# Minibinder variants against a Streptomyces CRISPR-associated protein (Cas_Csd1)

This site on the Streptomyces CRISPR-associated protein Cas_Csd1 posed a mixed chemical problem. Its largely helical surface set leucines and a valine among small polar groups, lysines and arginines, so a binder had to cover hydrophobic patches while accommodating hydrogen-bonding groups and positive charge.

Target sequence: MSAGRTGGKGETVSDENDKENESPAYRSGRLWGALHTLRVLGGVPMKGKLAHDSRLRMAERQPGLHIPRQLNKATKHLVAARRRGARHGKAADEVLKAVLESIPGDGGFPQTYDAAQRKEFRDGFRAQKGTYAAAYRALLR

Starting 67-residue minibinder: SEAELYRQLRRATAEALGITEEQVEEFFAANPDVAELWLIQFRMAGGTMTDDLRDNVIPHYRAEQAR

Modelled complex:
Amino acid sequence: MSAGRTGGKGETVSDENDKENESPAYRSGRLWGALHTLRVLGGVPMKGKLAHDSRLRMAERQPGLHIPRQLNKATKHLVAARRRGARHGKAADEVLKAVLESIPGDGGFPQTYDAAQRKEFRDGFRAQKGTYAAAYRALLR
Amino acid sequence: SEAELYRQLRRATAEALGITEEQVEEFFAANPDVAELWLIQFRMAGGTMTDDLRDNVIPHYRAEQAR
């Protein structure tokens, strides 16, 4: 019925699967949220947080440049989180699974987003960050 | 192929760390999500052990050996 609204069945048949209703921009926003959470678990200072407005704007304006750069730093933040203790390390391991799940199958990110894609990116970011803020509240202060 | 890319990563990782491919294989088996992430990064870099990836690989391996 509503398959035409999403337009997107690049992976499976169009229908009512929540994963398959996510646009690539929304999924990349979830990836940015997971990378943000991993960095916070690693103890990154405020200016290094990916929720910072300047970093978020960089990602939505040039996703093909900035998202891979942050992905290349994920292991560093995993190591830092593990050094903080078992609880931070375990949370970081779980967040890494979400990072892996959110990477496009073809490994590519577009060079830019249009206005609708930027909104979808922000929505995915907020959703993922919110999920982890609830799940790991004590660790993300 | 994916298998060939994995073998190239394993070899490049061994070279970067100065250890054997067997030791890298043991590390990847113990850290499968990290191995998958590094494989993705390696693929994105065209099958190359970039300075960025090496700078992730060396400290991570050493941190795990110290645990």
């Amino acid at each position: 019925m509503s398959a035409g609204r999403t337009g997107g069945k690049g992976e499976t048949v169009s229908d009512e699967n929540d994963k398959e209703n996510e646009s690539p921009a929304y999924r990349s926003g979830r990836l940015w949220g997971a990378l943000h959470t991993l960095r916070v678990l690693g103890g990154v200072p405020m200016k290094g947080k990916l929720a910072h407005d300047s970093r978020l704007r960089m990602a939505e304006r040039q996703p093909g440049l900035h998202i891979p750069r942050q992905l290349n730093k994920a292991t560093k933040h995993l190591v830092a989180a593990r050094r903080r203790g078992a609880r931070h390390g375990k949370a970081a391991d779980e967040v890494l699974k979400a990072v892996l799940e959110s990477i496009p199958g073809d490994g590519g990110f577009p060079q830019t987003y249009d206005a609708a894609q930027r909104k979808e990116f922000r929505d995915g970011f907020r959703a993922q960050k919110g999920t982890y803020a609830a799940a790991y509240r004590a660790l993300l202060r | 192929s994916e298998a060939e890319l994995y073998r190239q990563l394993r070899r490049a990782t061994a070279e970067a760390l100065g250890i054997t491919e067997e030791q890298v294989e043991e590390f990847f088996a113990a850290n499968p999500d990290v191995a998958e992430l590094w494989l993705i990064q390696f693929r994105m870099a065209g099958g190359t052990m970039t300075d960025d990836l090496r700078d992730n690989v060396i400290p991570h391996y050493r941190a795990e050996q110290a645990r």

None of these binders was made or assayed; structures and outcomes alike were computed. Each mutant was built on and compared with the template, meaning the best design up to that point.

## D33->W/L37->W

In binder helix 3, D33 lay against target L96 and L100 and formed a salt bridge with K97, while L37 touched target L71 and L100. Once both became tryptophan, the predicted interaction was severely undermined. No reliable pose emerged, so crowding by the two large rings was only a possible explanation.

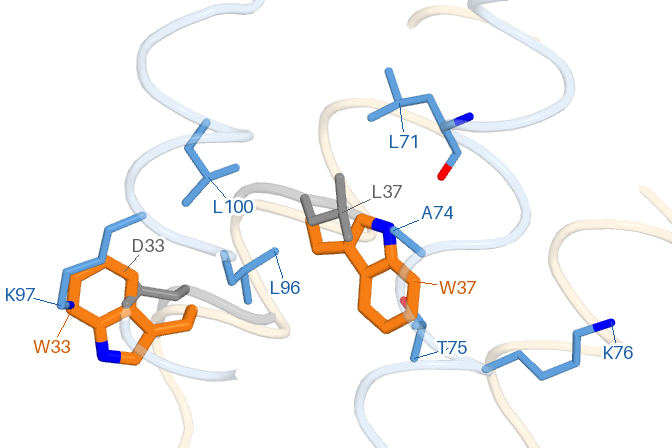
D33->W/L37->W laid onto the earlier pose near target L71, T75, L96, K97 and L100, with old side chains gray, new ones orange and target residues blue. Here and below, any dashes link polar atoms that lie close in one sampled model; the discussion ignores those that don't recur across predictions.

## M44->I

Binder M44, in helix 3, rested on target P68 and L71. The isoleucine mutant, set against the template, was a weaker binder in the model. I44 kept P68 but lost L71, although binder Q41 gained contact with target N72. The shorter, branched side chain probably lacked methionine's reach.

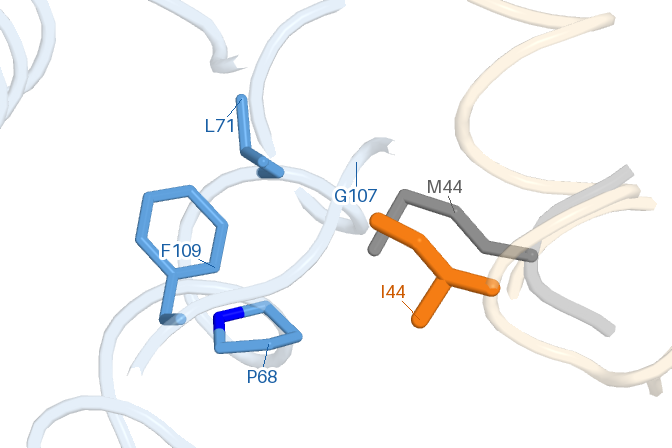
M44->I with target P68, L71, G107 and F109.

## N56->L

Binder N56, in helix 4, hydrogen-bonded to the backbone of target N72 and touched T75. The leucine mutant was predicted to bind far less avidly than the template. L56 leaned on N72 without a hydrogen bond and lost T75, suggesting that similar size could not replace the amide's polar fit.

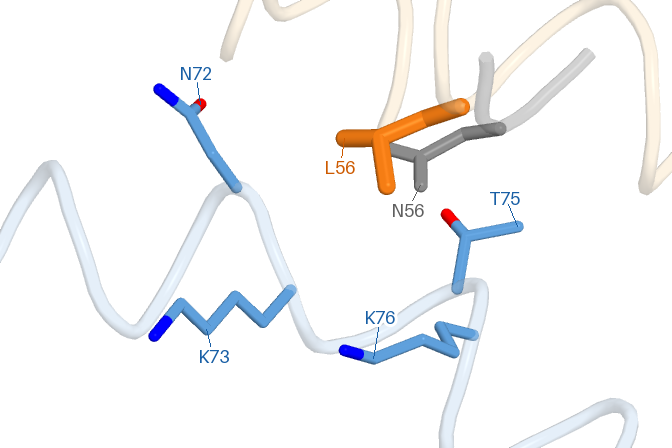
N56->L with target N72, K73, T75 and K76.

## W38->T

Binder W38, in helix 3, covered target T75 and hydrogen-bonded to it. Once it became threonine, the modelled interaction was greatly weakened. T38 had no lasting target contact, presumably because it could not span the gap that the indole had filled.

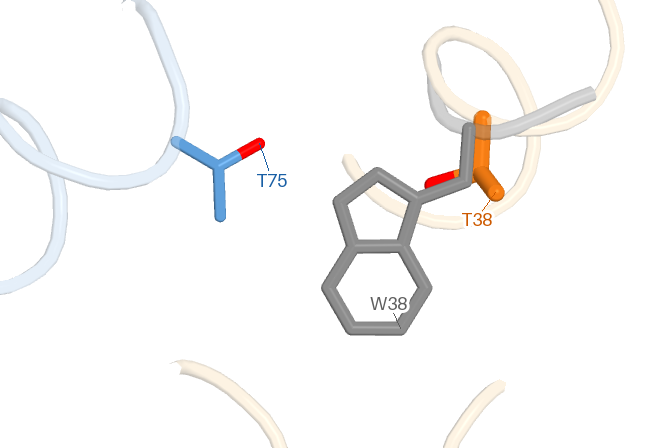
W38->T with target T75.

## N56->A

This change removed the binder amide that bonded to the backbone of target N72 beside T75. Set against the template, the mutant was a weaker predicted binder. A56 still touched T75, which pointed to the missing amide as the likely cost.

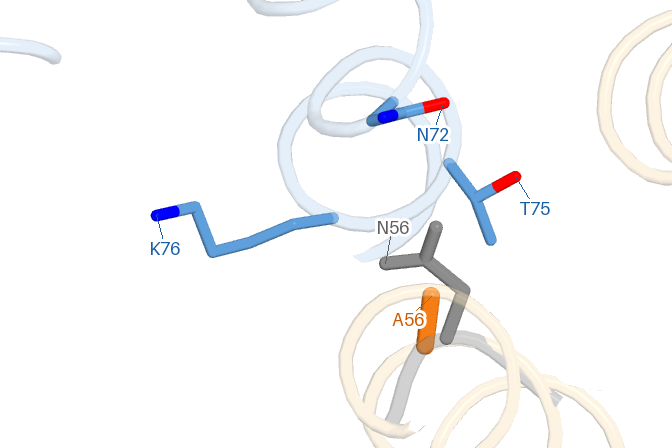
N56->A with target N72, T75 and K76.

## D52->Y

Binder D52, in helix 4, only grazed target N72. The tyrosine mutant was expected to bind less avidly than the template. Y52 found no stable partner, and binder N56 lost contact with target T75, so the ring may have disturbed its neighbour.

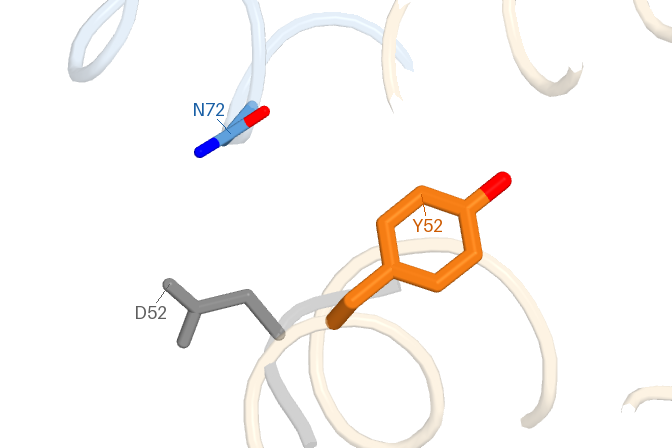
D52->Y with target N72.

## E36->Q/D52->P

Binder E36, in helix 3, lay against target L100, while binder D52 skimmed target N72. Once both changes were made, the predicted interaction was strengthened, and this mutant became the template.

Q36 kept L100, and P52 settled against N72. Binder V34 and M44 gained target T75 and G107 respectively, while binder N56 and H60 lost T75. Removing charge beside a leucine or stiffening the backbone could have helped, but neither change was tried alone.

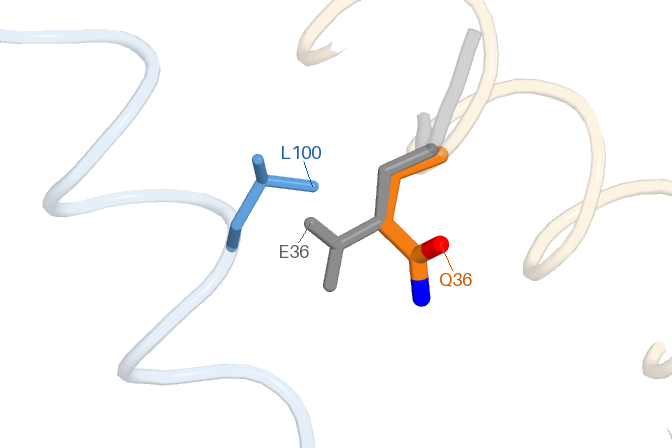
E36->Q with target L100.

## N56->T

In the new template, binder N56 retained its hydrogen bond to the backbone of target N72. The threonine mutant was computed to be a weaker binder than that template. T56 also bonded to that backbone, so the contacts did not explain the loss; side-chain shape may have mattered too.

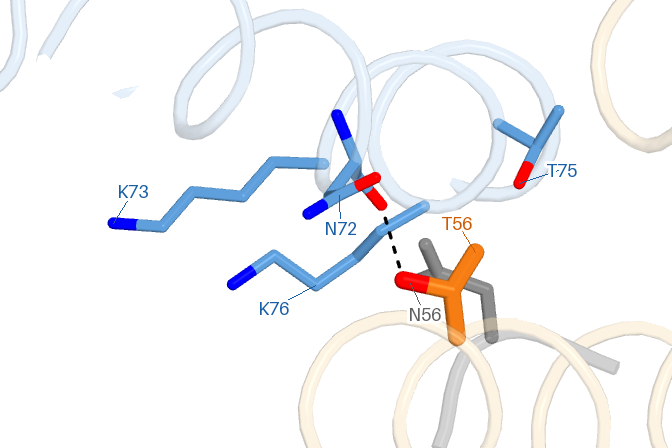
N56->T with target N72, K73, T75 and K76.

## N56->D/R67->E

Binder N56 bonded to the backbone of target N72, and the binder's terminal R67 brushed target R82. The doubly acidic mutant was predicted to bind far less avidly than the template. D56 made only glancing contacts, E67 made no steady ones, and binder D33 lost its salt bridge to target K97. Aspartate lacks asparagine's hydrogen-bond donor, which plausibly contributed.

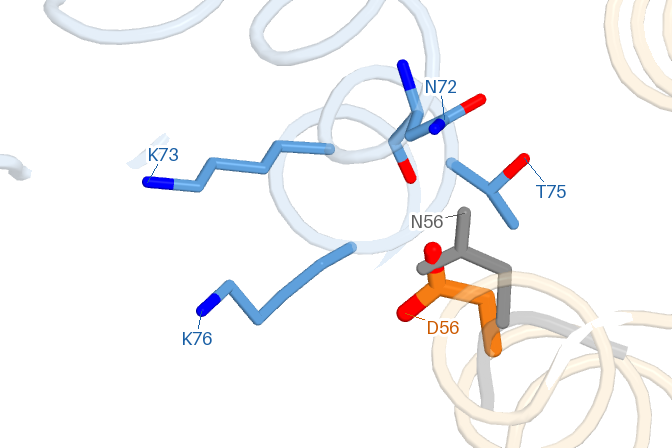
N56->D with target N72, K73, T75 and K76.

## R67->W

Binder R67 had only marginal contact with target R82. Once it became tryptophan, the modelled interaction was undermined. W67 lay against target R83, a new contact that left the decline unexplained.

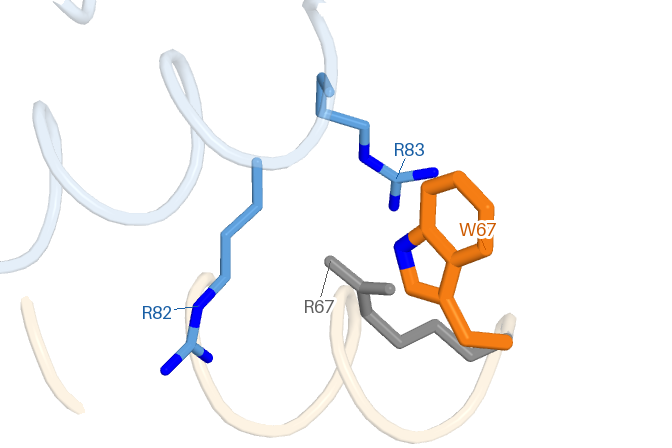
R67->W with target R82 and R83.

## D33->A/R67->Y

Binder D33 touched target L96 and L100 and paired with K97, while binder R67 grazed target R82. Set against the template, this mutant was a much weaker predicted binder. A33 kept only L96, Y67 had no stable partner, and binder V34 lost target T75. Reduced packing may have mattered, but the cost could not be assigned to either change.

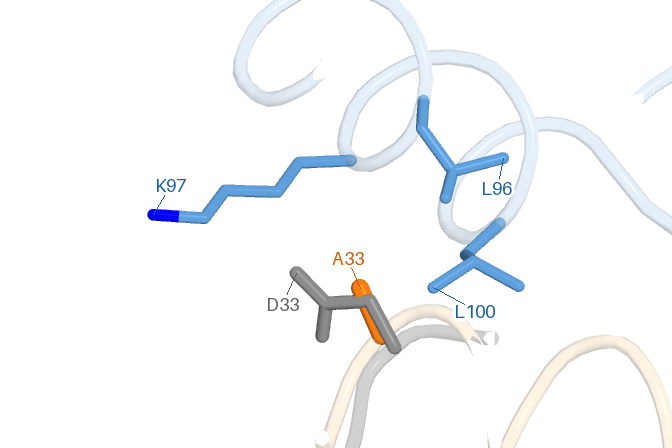
D33->A with target L96, K97 and L100.

## H60->F

In the template, binder H60 of helix 4 rested on target V79. The phenylalanine mutant was expected to bind more avidly and was carried forward as the template. F60 reached target T75, V79 and R82; binder N56 regained T75 as binder V34 lost it. A nonpolar ring probably suited the methyl groups and arginine stem of this patch better than imidazole did.

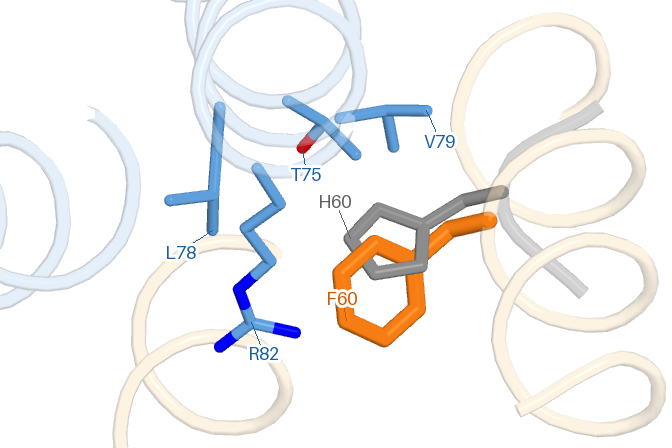
H60->F with target T75, L78, V79 and R82.

## D33->E/F60->N

Binder D33 met target L96, K97 and L100, and binder F60 covered target T75, V79 and R82. Once both were changed, the predicted interaction was sharply undermined. E33 touched the same three residues without the salt bridge, N60 lost R82, and binder M44 lost target L71. New contacts elsewhere, including a hydrogen bond from binder N31 to target R82, did not compensate. Losing the ring was a plausible cause, though not an isolated one.

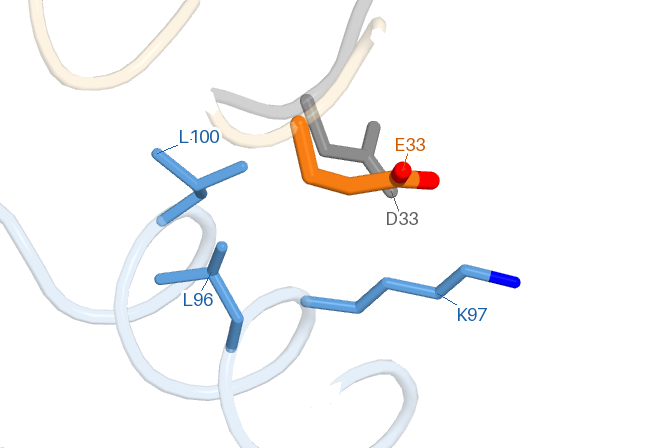
D33->E with target L96, K97 and L100.

## Q36->L

Binder Q36 sat against target L100. The leucine mutant, set against the template, was a far weaker binder in the model. The binder adopted a different pose, with L36 on target T75 and L96. The added hydrophobic surface may have favored a poorer arrangement overall.

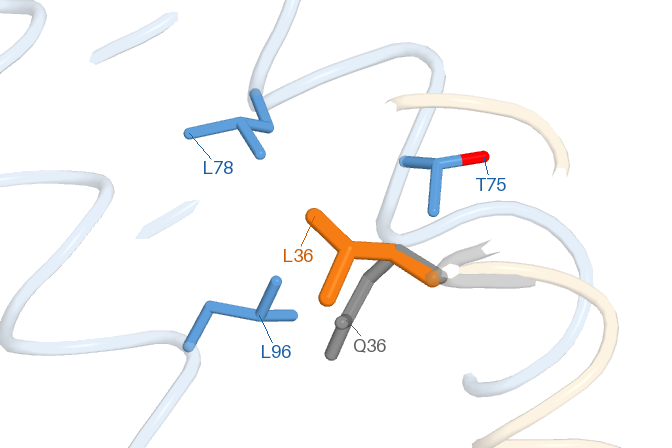
Q36->L with the old binder laid onto the new pose, beside target T75, L78 and L96.

## Q41->Y/N56->Y

Binder Q41, in helix 3, hydrogen-bonded to target N72 and the L71 backbone; binder N56 engaged the N72 backbone and T75. The double tyrosine mutant was predicted to bind much less avidly than the template. Y41 bonded to the backbones of L71 and N72, but Y56 lay on target N72 and K73 without a hydrogen bond. Two rings may have fitted poorly where two amides had converged.

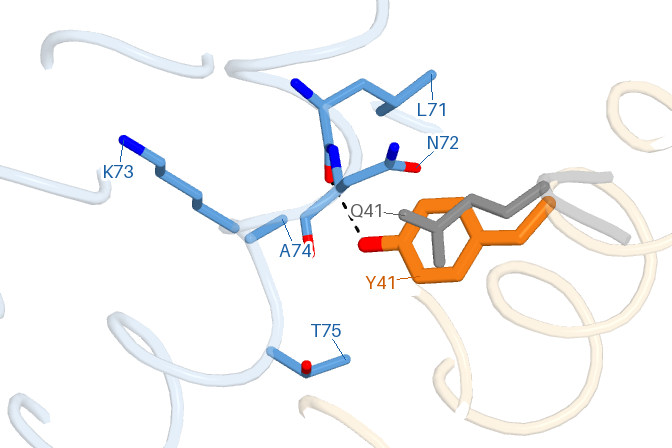
Q41->Y with target L71, N72, K73, A74 and T75.

## D33->T/M44->I

Binder D33 engaged target L96, K97 and L100, while binder M44 nestled among target P68, L71, G107 and F109. Once both changes were made, the computed interaction was weakened. T33 kept its neighbours but not the salt bridge, I44 retained only G107, and binder W38 lost its hydrogen bond to target T75. This was consistent with isoleucine's shorter reach, although D33->T could have contributed.

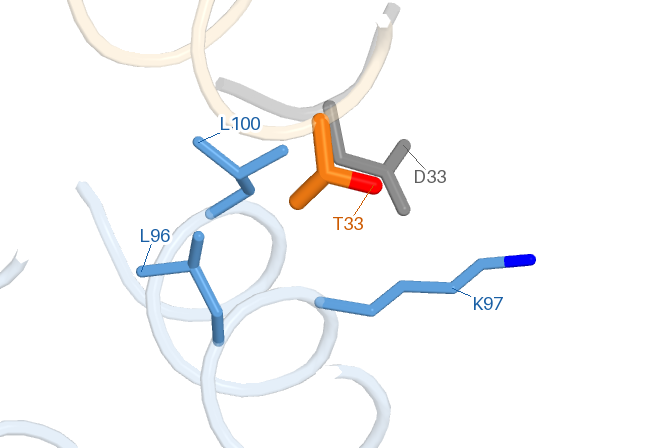
D33->T with target L96, K97 and L100.

## P52->D/P59->L

Neither of these prolines in binder helix 4 had a steady target contact in the current template. Set against it, the mutant was a stronger predicted binder and became the template. The restored D52 only brushed target N72, whereas L59 lay on target K76 and V79. New hydrophobic contact was a likely reason, and removing prolines may have helped the helix, but the two changes were not separated.

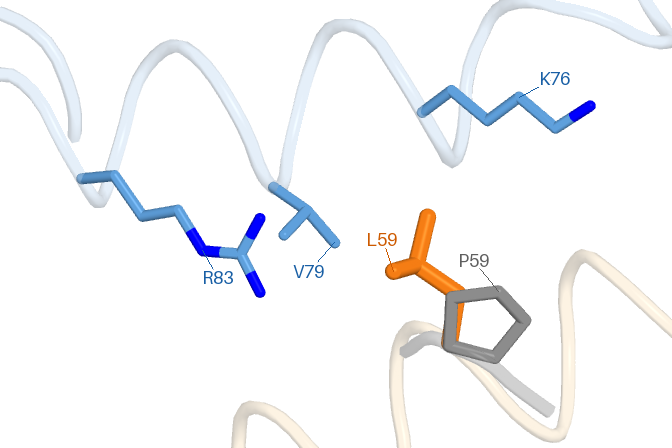
P59->L with target K76, V79 and R83.

## L37->Y/N56->L

Binder L37 lightly touched target L71, A74, T75, L96 and L100, and binder N56 held the N72 backbone and T75. This mutant was expected to bind far less avidly than the template. Y37 bonded to the L71 backbone and pressed against target L71, A74, V99, L100 and I103, while L56 touched only target K76. Because N56->L had been very costly alone, the tyrosine's own effect remained unclear.

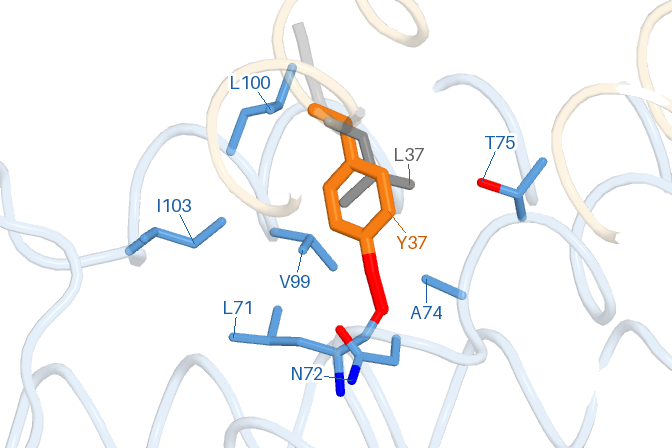
L37->Y with target L71, N72, A74, T75, V99, L100 and I103.

## D33->G/E64->D

Binder D33 and E64, the latter in helix 4, formed salt bridges with target K97 and R82 respectively. Once both were shortened, the predicted interaction was roughly preserved, and the template was retained. G33 skimmed target L96 and L100, D64 had no lasting contact, and binder Q41 gained a hydrogen bond to the target L71 backbone. Either the salt bridges contributed little, or other adjustments offset their loss.

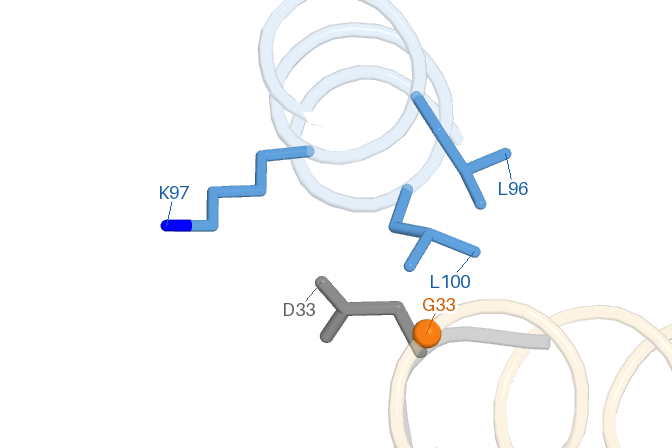
D33->G with target L96, K97 and L100.

## The final design: E36->Q/P59->L/H60->F

The best design came from the P52->D/P59->L mutant, which returned binder position 52 to its starting aspartate. It was predicted to bind far better than the start, with a confidently modelled interface.

Final sequence: SEAELYRQLRRATAEALGITEEQVEEFFAANPDVAQLWLIQFRMAGGTMTDDLRDNVILFYRAEQAR

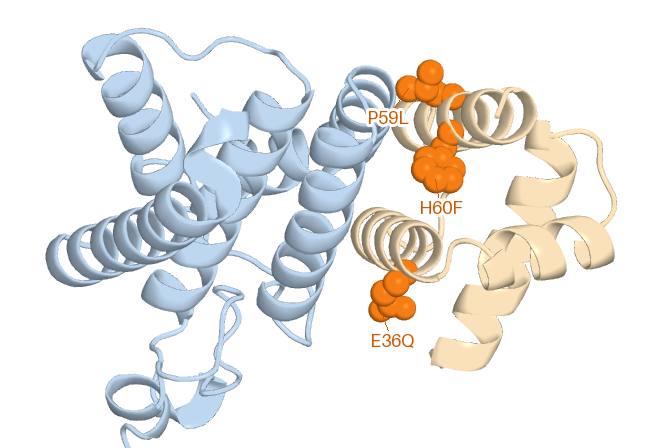
The final complex, with the target pale blue, the binder pale orange and the side chains that differ from the start as orange spheres.

## What this target wants from a binder

The predictions favored a polar centre flanked by hydrophobic contacts. At the centre, binder N56 bonded to the backbone of target N72, binder Q41 to N72, and binder W38 to target T75. Asparagine at 56 had the strongest support, since every mutant replacing it fared worse, even one that kept a hydrogen bond. Q41 was never changed alone.

On one flank, the models preferred a long, flexible methionine at binder 44 against target P68, L71 and F109, with binder I40 on target I103. On the other, they favored phenylalanine at binder 60 across target T75, L78, V79 and R82. Leucine at binder 59, on target K76 and V79, and glutamine at binder 36, on target L100, each arrived in a favorable pair of changes.

The predictions argued against threonine at binder 38, isoleucine at 44, leucine at 36, paired tryptophans at 33 and 37, and large aromatics at 52 or 67. The salt bridges to target K97 and R82 appeared negotiable, since one mutant lost both at little predicted cost.